Scientist: How does a nanobody grip a surface that mixes an exposed strand edge, greasy side chains and scattered charges? The target is the preprotein translocase subunit SecB from Betaproteobacteria.

Target: MNQLHPIQLREILVTSLSIKVLDPKVAQDFVGEIDLVLKLGTSDLVEGDEQLAVGIYAKVSPKLPTEGGEPAFVIEVELNGQFTVDLENFKFEDLNDWSKINAPFLLLPYIREQVYGLSVRAGVKGIIFPLVVQPRKLLKANK

Starting nanobody: QVQLQESGGGLVQPGGSLRLSCAASGTDGIPENMGWYRQAPGKERELVASILLGWIELYAESVEGRFTISRDNVKNTLYLQMNSLKPEDTAMYYCRDLDGDSWGQGTQVTVSS

The two are predicted to dock like this:
Amino acid sequence: MNQLHPIQLREILVTSLSIKVLDPKVAQDFVGEIDLVLKLGTSDLVEGDEQLAVGIYAKVSPKLPTEGGEPAFVIEVELNGQFTVDLENFKFEDLNDWSKINAPFLLLPYIREQVYGLSVRAGVKGIIFPLVVQPRKLLKANK
Amino acid sequence: QVQLQESGGGLVQPGGSLRLSCAASGTDGIPENMGWYRQAPGKERELVASILLGWIELYAESVEGRFTISRDNVKNTLYLQMNSLKPEDTAMYYCRDLDGDSWGQGTQVTVSS
Repeated sequence: MNQLHPIQLREILVTSLSIKVLDPKVAQDFVGEIDLVLKLGTSDLVEGDEQLAVGIYAKVSPKLPTEGGEPAFVIEVELNGQFTVDLENFKFEDLNDWSKINAPFLLLPYIREQVYGLSVRAGVKGIIFPLVVQPRKLLKANK
Repeated sequence: QVQLQESGGGLVQPGGSLRLSCAASGTDGIPENMGWYRQAPGKERELVASILLGWIELYAESVEGRFTISRDNVKNTLYLQMNSLKPEDTAMYYCRDLDGDSWGQGTQVTVSS
């Protein structure tokens, strides 16, 4: 029988949305792959505390053939995931890794939605945000 | 079980650059979920950068903009390009297979004037 994961996402808080179109013609005709770069922040972990906040800054831009090129557009998203942790069924010492390895996978769909909305507003219609066809199993959550 | 070996550490002045390498062997190709950790004296080991699913780059806030993670699937090697190094970057650096929980032995980076 399936059981609920001991760490549950309770709230998503979008804190910043940005799109910059540096070359409108190239951006409007864009077809191809993107780069996705994440910057991660987590709340301080206090033993016995059953709450965990994971902040993600995400930057999306066209995948360039060489570094140093100027992208036609840049999309930036900041959001926080607020999680509860059942410490009876999840070891406190595993939270740091979970928050940095697993939490990003759980938050990616919300980043994708923001990116899609921003791209539509900027007239950027060829963005391919790769789907995770084989979702990564969450470390220490798959019993 | 993947085997990991780091190289490229050393002594460098503040503002300098180093490129760390992590050679992966014992598996078909480099694992898709790989990370660089560091441990400064008296501190816990911390994740500084990772590649997830073979393409997503993730950085700790303290190193974003200065460090770049990359991989070479032909050489089965993970890299960490470290620019604008600061004394607080002084640490033992480890690469890790995030799925199999395998670690390298580490390479020392020391940033001092």

Colleague: It has to satisfy backbone hydrogen bonds and cover hydrophobic surface without stranding a charge. All structures and outcomes here are computed, not measured. Numbering runs sequentially along each chain, with no antibody scheme. Each mutant is compared with the reference, the best design so far.

Scientist: My claim is that binder mutant E57->W/Y59->F/L98->G beats the starting design. Agree or disagree?

Colleague: Disagree; it's predicted to bind worse. Originally, binder E57 and Y59 in CDR2 pair their backbones with the target strand at L36, L38 and L40, while binder L98 in CDR3 meets target I101. The mutant has no reliable placement, so I can't single out an edit.

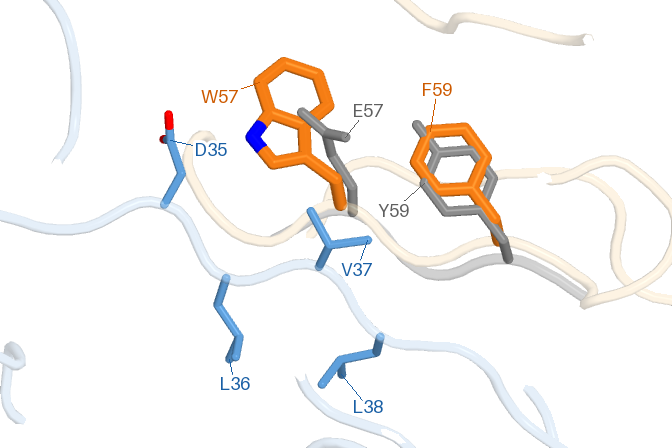
Binder edits E57->W and Y59->F near target D35 to L38, with old side chains gray, new ones orange and target residues blue. Throughout, dashed lines are the polar contacts of just the one model drawn; the discussion ignores those that don't recur across predictions.

Scientist: Before I order L53->P/E57->R/L98->G, does it hurt binding?

Colleague: Yes, predicted binding suffers. Binder L53 in CDR2 normally lies against target F105 and V132. Proline could distort that loop, and glycine strips away the side chain facing target I101, but the mutant's position is too uncertain to tell.

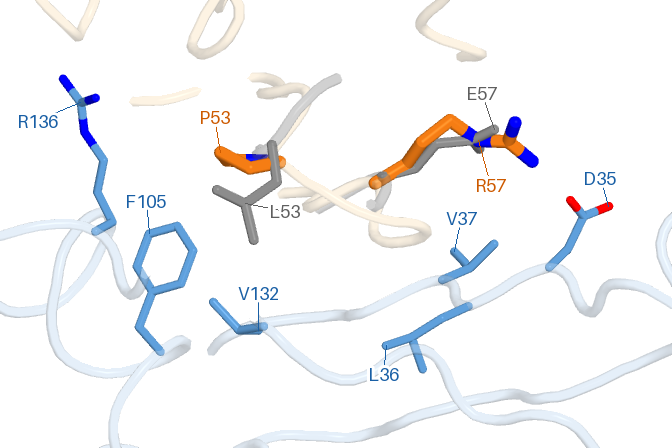
E57->R and L53->P, overlaid on the earlier pose, near target D35, V37, F105 and V132.

Scientist: Would L53->D/W55->A/E57->R/G100->T be a gain or a loss?

Colleague: A predicted loss, again without a dependable pose. Aspartate brings charge to a greasy contact, and alanine removes the CDR2 ring covering target L36 and P130. Either could be costly.

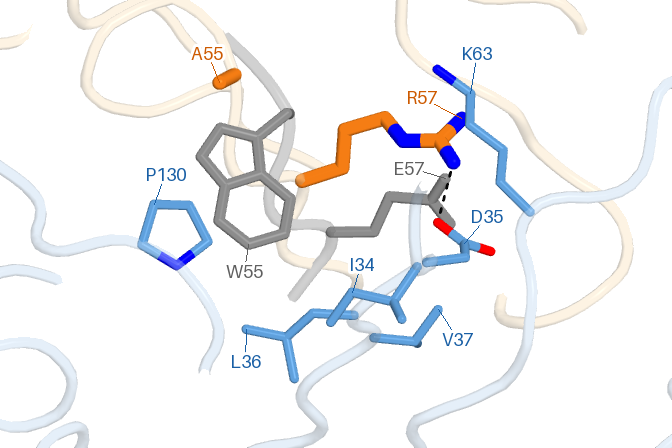
E57->R and W55->A near target I34 to V37 and P130.

Scientist: Is L53->I/L58->P/D99->R an upgrade?

Colleague: No, it's a large predicted downgrade, and the docking is unresolved. In the reference, binder L58 nestles against target L38, L40 and P104, and binder D99 forms a salt bridge with target R136. Proline may disrupt the paired CDR2 strand, while arginine could turn attraction into repulsion.

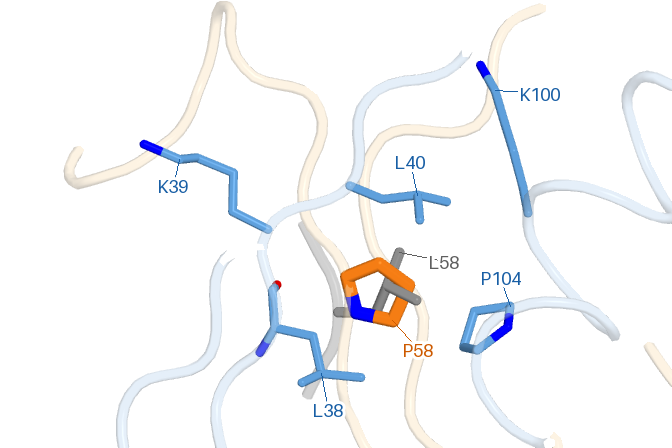
L58->P, overlaid on the earlier pose, near target L38, L40 and P104.

Scientist: I claim N33->K/I56->F/E57->G/D99->L binds better. Agree?

Colleague: Disagree; the prediction is far worse, with no trustworthy arrangement. Binder I56 fits against target L36 and L38, where a ring might crowd. Glycine may loosen the strand, leucine cannot keep the salt bridge, and lysine in CDR1 could approach target R136. These effects can't be separated.

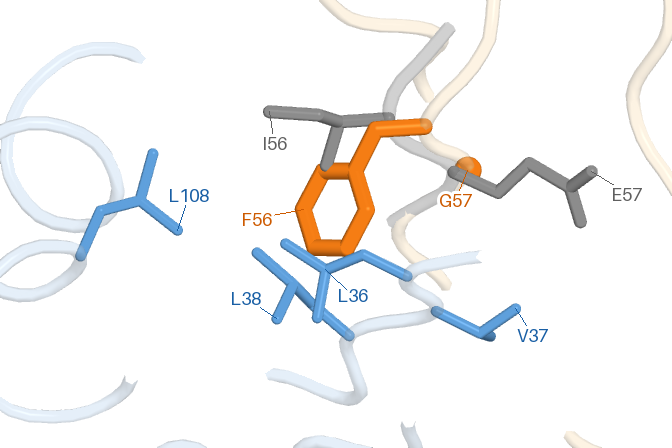
I56->F and E57->G, overlaid on the earlier pose, near target L36, V37, L38 and L108.

Scientist: Would ordering W55->G alone hurt binding?

Colleague: Yes, severely, in the prediction. This one edit removes the tryptophan lying on target L36 and P130 and leaves no convincing pose. I infer that its broad hydrophobic face anchors CDR2, which also fits the earlier mutant containing alanine there.

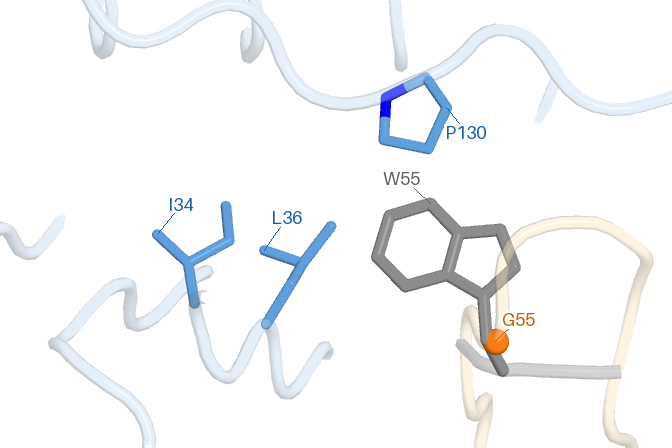
W55->G near target I34, L36 and P130.

Scientist: Is N33->W/L52->D/L58->F/R96->K a gain or a loss?

Colleague: A large predicted loss. Binder L52 normally contacts target F105, and binder R96 pairs with target D97. Charge beside that phenyl ring, or extra bulk at binder 33 and 58, could be responsible, but no clear binding mode emerges.

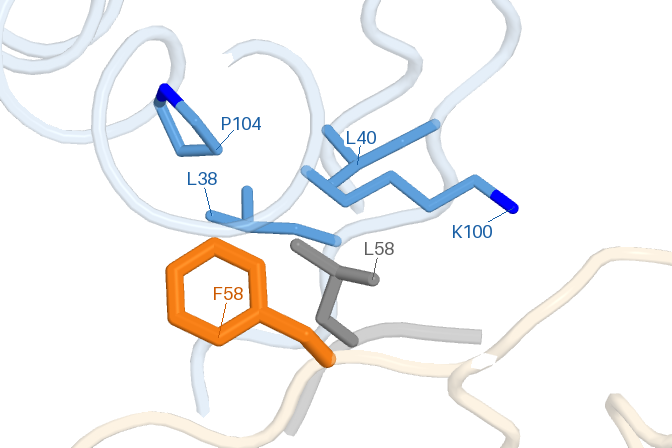
L58->F near target L38, L40, K100 and P104.

Scientist: Is G100->T by itself an upgrade?

Colleague: Yes, it's a predicted upgrade, and becomes the reference. Binder G100 in CDR3 has no consistent contact, whereas threonine just grazes target K137. So light a touch explains little; replacing glycine might also steady the loop.

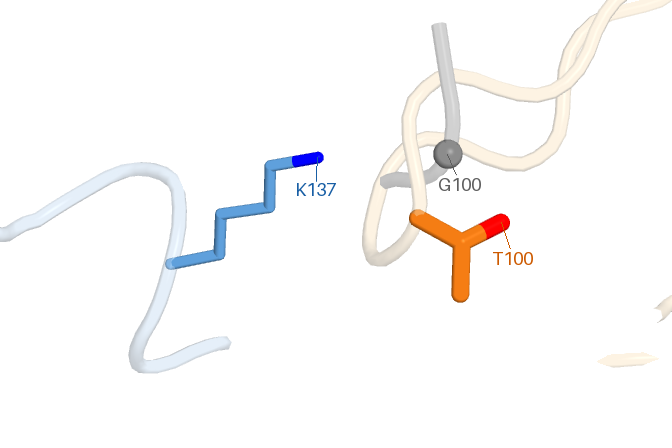
G100->T near target K137.

Scientist: Next claim: N33->L improves on this reference. Agree or disagree?

Colleague: Disagree; it's predicted to bind far worse. Binder N33 only brushes target F105 and P135, and leucine makes no lasting contact. That doesn't account for so large a drop. Perhaps the small polar side chain supports the surrounding loops.

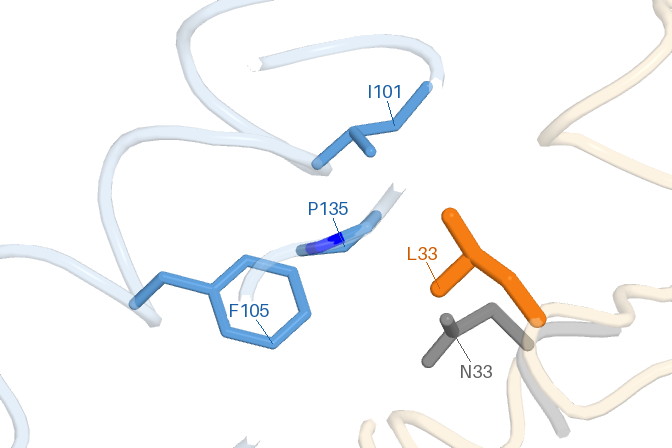
N33->L near target I101, F105 and P135.

Scientist: Before I order R96->F/L98->V/T100->D, will binding suffer?

Colleague: No, it's predicted to improve, so these edits carry forward. Binder F96 gives up the salt bridge to target D97 and skims target I101. Binder V98 reaches target I101 and L138, and binder D100 pairs with target K137. Elsewhere, binder R45 takes over target D97, while binder N33 and Y37 settle against target F105 and I101 respectively. The credit belongs to the set.

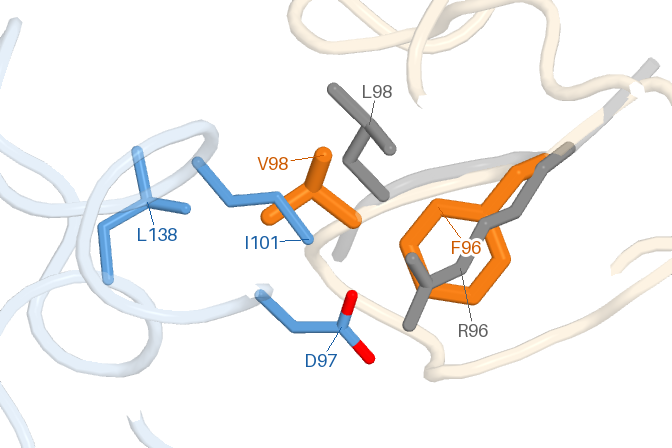
L98->V and R96->F near target D97, I101 and L138.

Scientist: Would E57->R on its own be a gain or a loss?

Colleague: A large predicted loss. Binder R57 keeps the backbone pairing and adds a salt bridge to target D35. However, binder N33, Y37 and I56 lose their contacts with target F105, I101 and L108 respectively. In this background, the new ion pair seems to come at the expense of packing elsewhere.

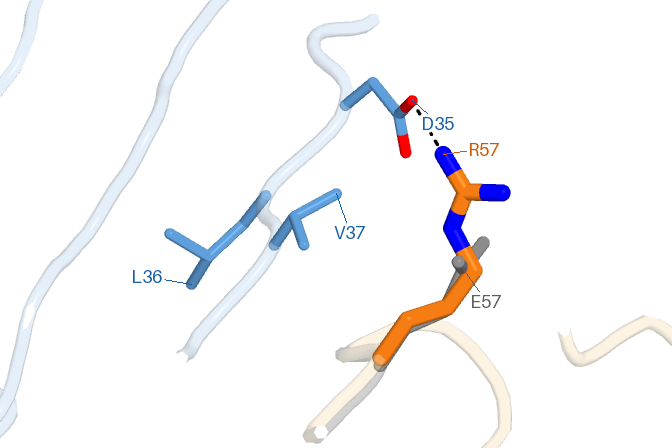
E57->R near target D35, L36 and V37.

Scientist: Is Y59->F an upgrade?

Colleague: No, it's a sideways move in the prediction, and the reference keeps tyrosine. Either residue rests on target V37 and hydrogen-bonds through its backbone to target L38 and L40, so the hydroxyl appears dispensable.

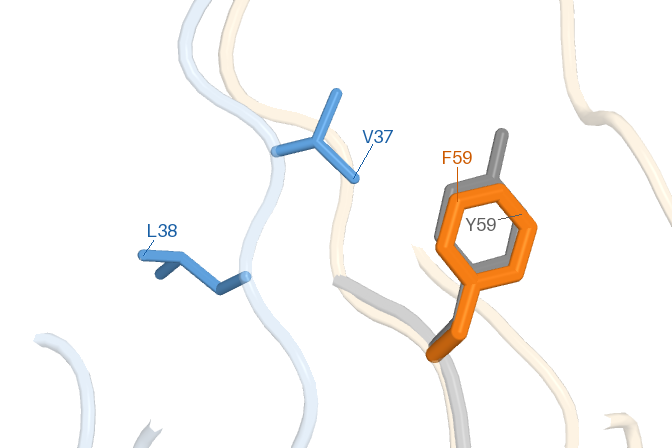
Y59->F near target V37 and L38.

Scientist: Suppose I claim L52->G/L53->D/E57->A is the better binder.

Colleague: I disagree; it's predicted to be far worse and can't be placed with confidence. Both binder leucines normally cover target F105. Removing one side chain and charging the other probably spoils that hydrophobic patch, though the alanine may contribute.

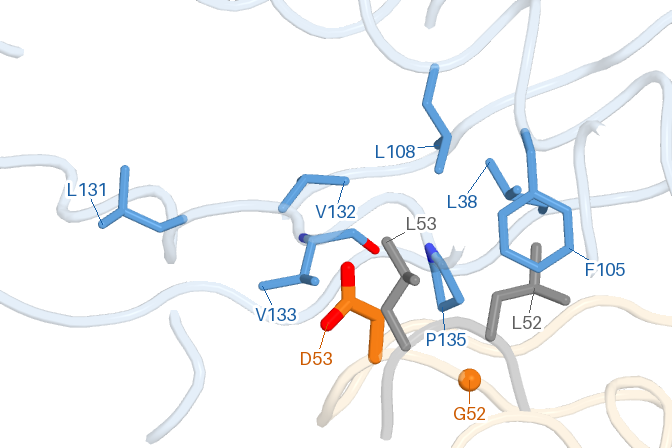
L53->D and L52->G, overlaid on the earlier pose, near target F105, V132 and P135.

Scientist: If I order L52->P/L58->T/D99->S, does binding suffer?

Colleague: Yes, predicted binding falls sharply, and the pose is uncertain. Proline may bend CDR2 beside target F105, and threonine offers less hydrophobic surface to target L38, L40 and P104. Binder D99 now hydrogen-bonds to target K137 through backbone in the reference, so serine's effect is hard to judge.

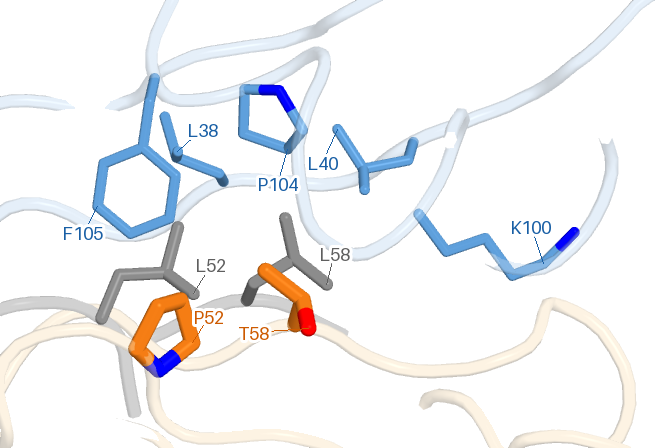
L58->T and L52->P near target L38, L40, P104 and F105.

Scientist: Gain or loss for L52->F/L53->S/F96->G?

Colleague: A large predicted loss. Binder F52 keeps target F105 and adds P135, but binder S53 retains only target V132, and binder G96 loses touch with target I101. Packing by binder N33, Y37 and I56 is disturbed, and binder R45 sits near the like charge of target K137. New contacts from binder I56 to target V132 and binder E61 to target L40 apparently don't compensate.

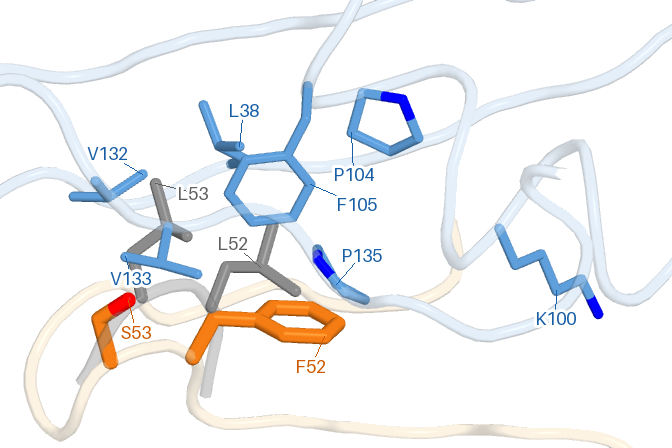
L53->S and L52->F near target F105, V132 and P135.

Scientist: Is M34->L/E57->R/F96->R/V98->L an upgrade?

Colleague: Yes, a predicted upgrade, and the new reference. Binder R57 bridges to target D35, the restored binder R96 bridges to target D97 in place of binder R45, and binder L98 meets target I101 but not L138. Binder E61 adds a backbone bond to target L40, although binder N33 and Y37 lose packing. Binder 34 makes no steady contact with either side chain. Since E57->R alone is predicted to harm the previous reference, its value seems to depend on the accompanying edits.

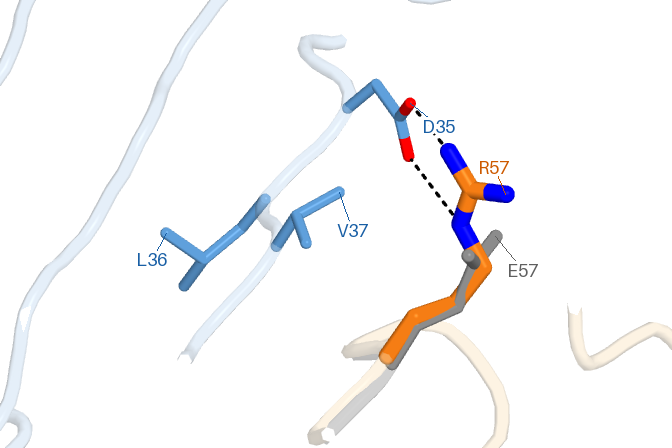
E57->R near target D35, L36 and V37.

Scientist: I claim L53->I/Y59->F/D99->V/D100->E binds better than that. Agree?

Colleague: Disagree; it's predicted to bind worse. Binder I53 and F59 preserve the old contacts, binder V99 touches target P135 instead of K137, and neither acid at binder 100 holds a steady contact here. Binder Y37 loses its hydrogen bond to target D97, and binder I56 leaves target L108. Those indirect losses may explain the decline.

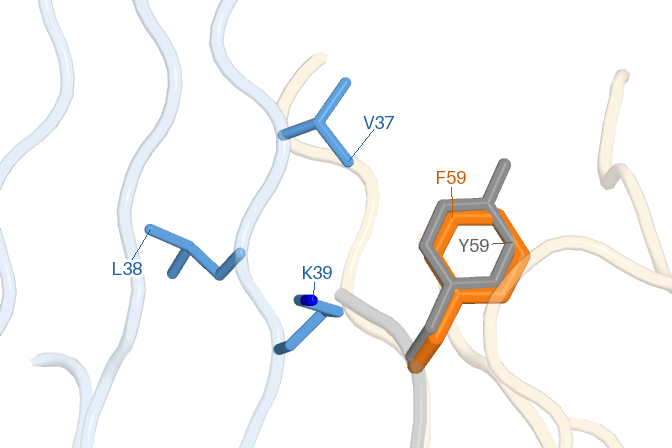
Y59->F near target V37, L38 and K39.

Scientist: Which design comes out best overall?

Colleague: The current reference, carrying M34->L/E57->R/G100->D relative to the start. Its predicted binding is far better, and its modelled interface is confident.

Final nanobody: QVQLQESGGGLVQPGGSLRLSCAASGTDGIPENLGWYRQAPGKERELVASILLGWIRLYAESVEGRFTISRDNVKNTLYLQMNSLKPEDTAMYYCRDLDDDSWGQGTQVTVSS

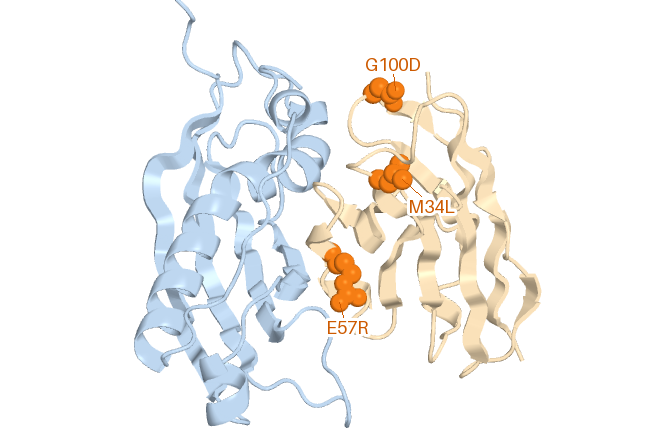
The final complex, with the target pale blue, the binder pale orange and side chains differing from the start as orange spheres.

Scientist: So what does this target want from a binder?

Colleague: The predictions favor a CDR2 strand paired with target L36, L38 and L40 through the backbones of binder 57 and 59, extended by framework E61. Around it they favor hydrophobic side chains: binder L52 and L53 over target F105, W55 over target L36, F129 and P130, and I56 and L58 beside target L38. Of these, only W55 is tested alone. Binder 59 accepts tyrosine or phenylalanine.

Along the target's helical face, they favor binder L47 against target K100, an aliphatic residue at binder 98 against target I101, and a positive partner for target D97, supplied by binder R96 with a hydrogen bond from Y37. Binder 100 does better as threonine than glycine, and aspartate features in the best design. Arginine at binder 57 can reach target D35, but is favored only in some backgrounds.

They argue against removing binder W55 or putting leucine at binder 33. Less certainly, because those edits come in groups, they disfavor proline, glycine or polar replacements for the hydrophobic CDR2 residues. An added salt bridge is worth judging by what happens to the rest of the interface.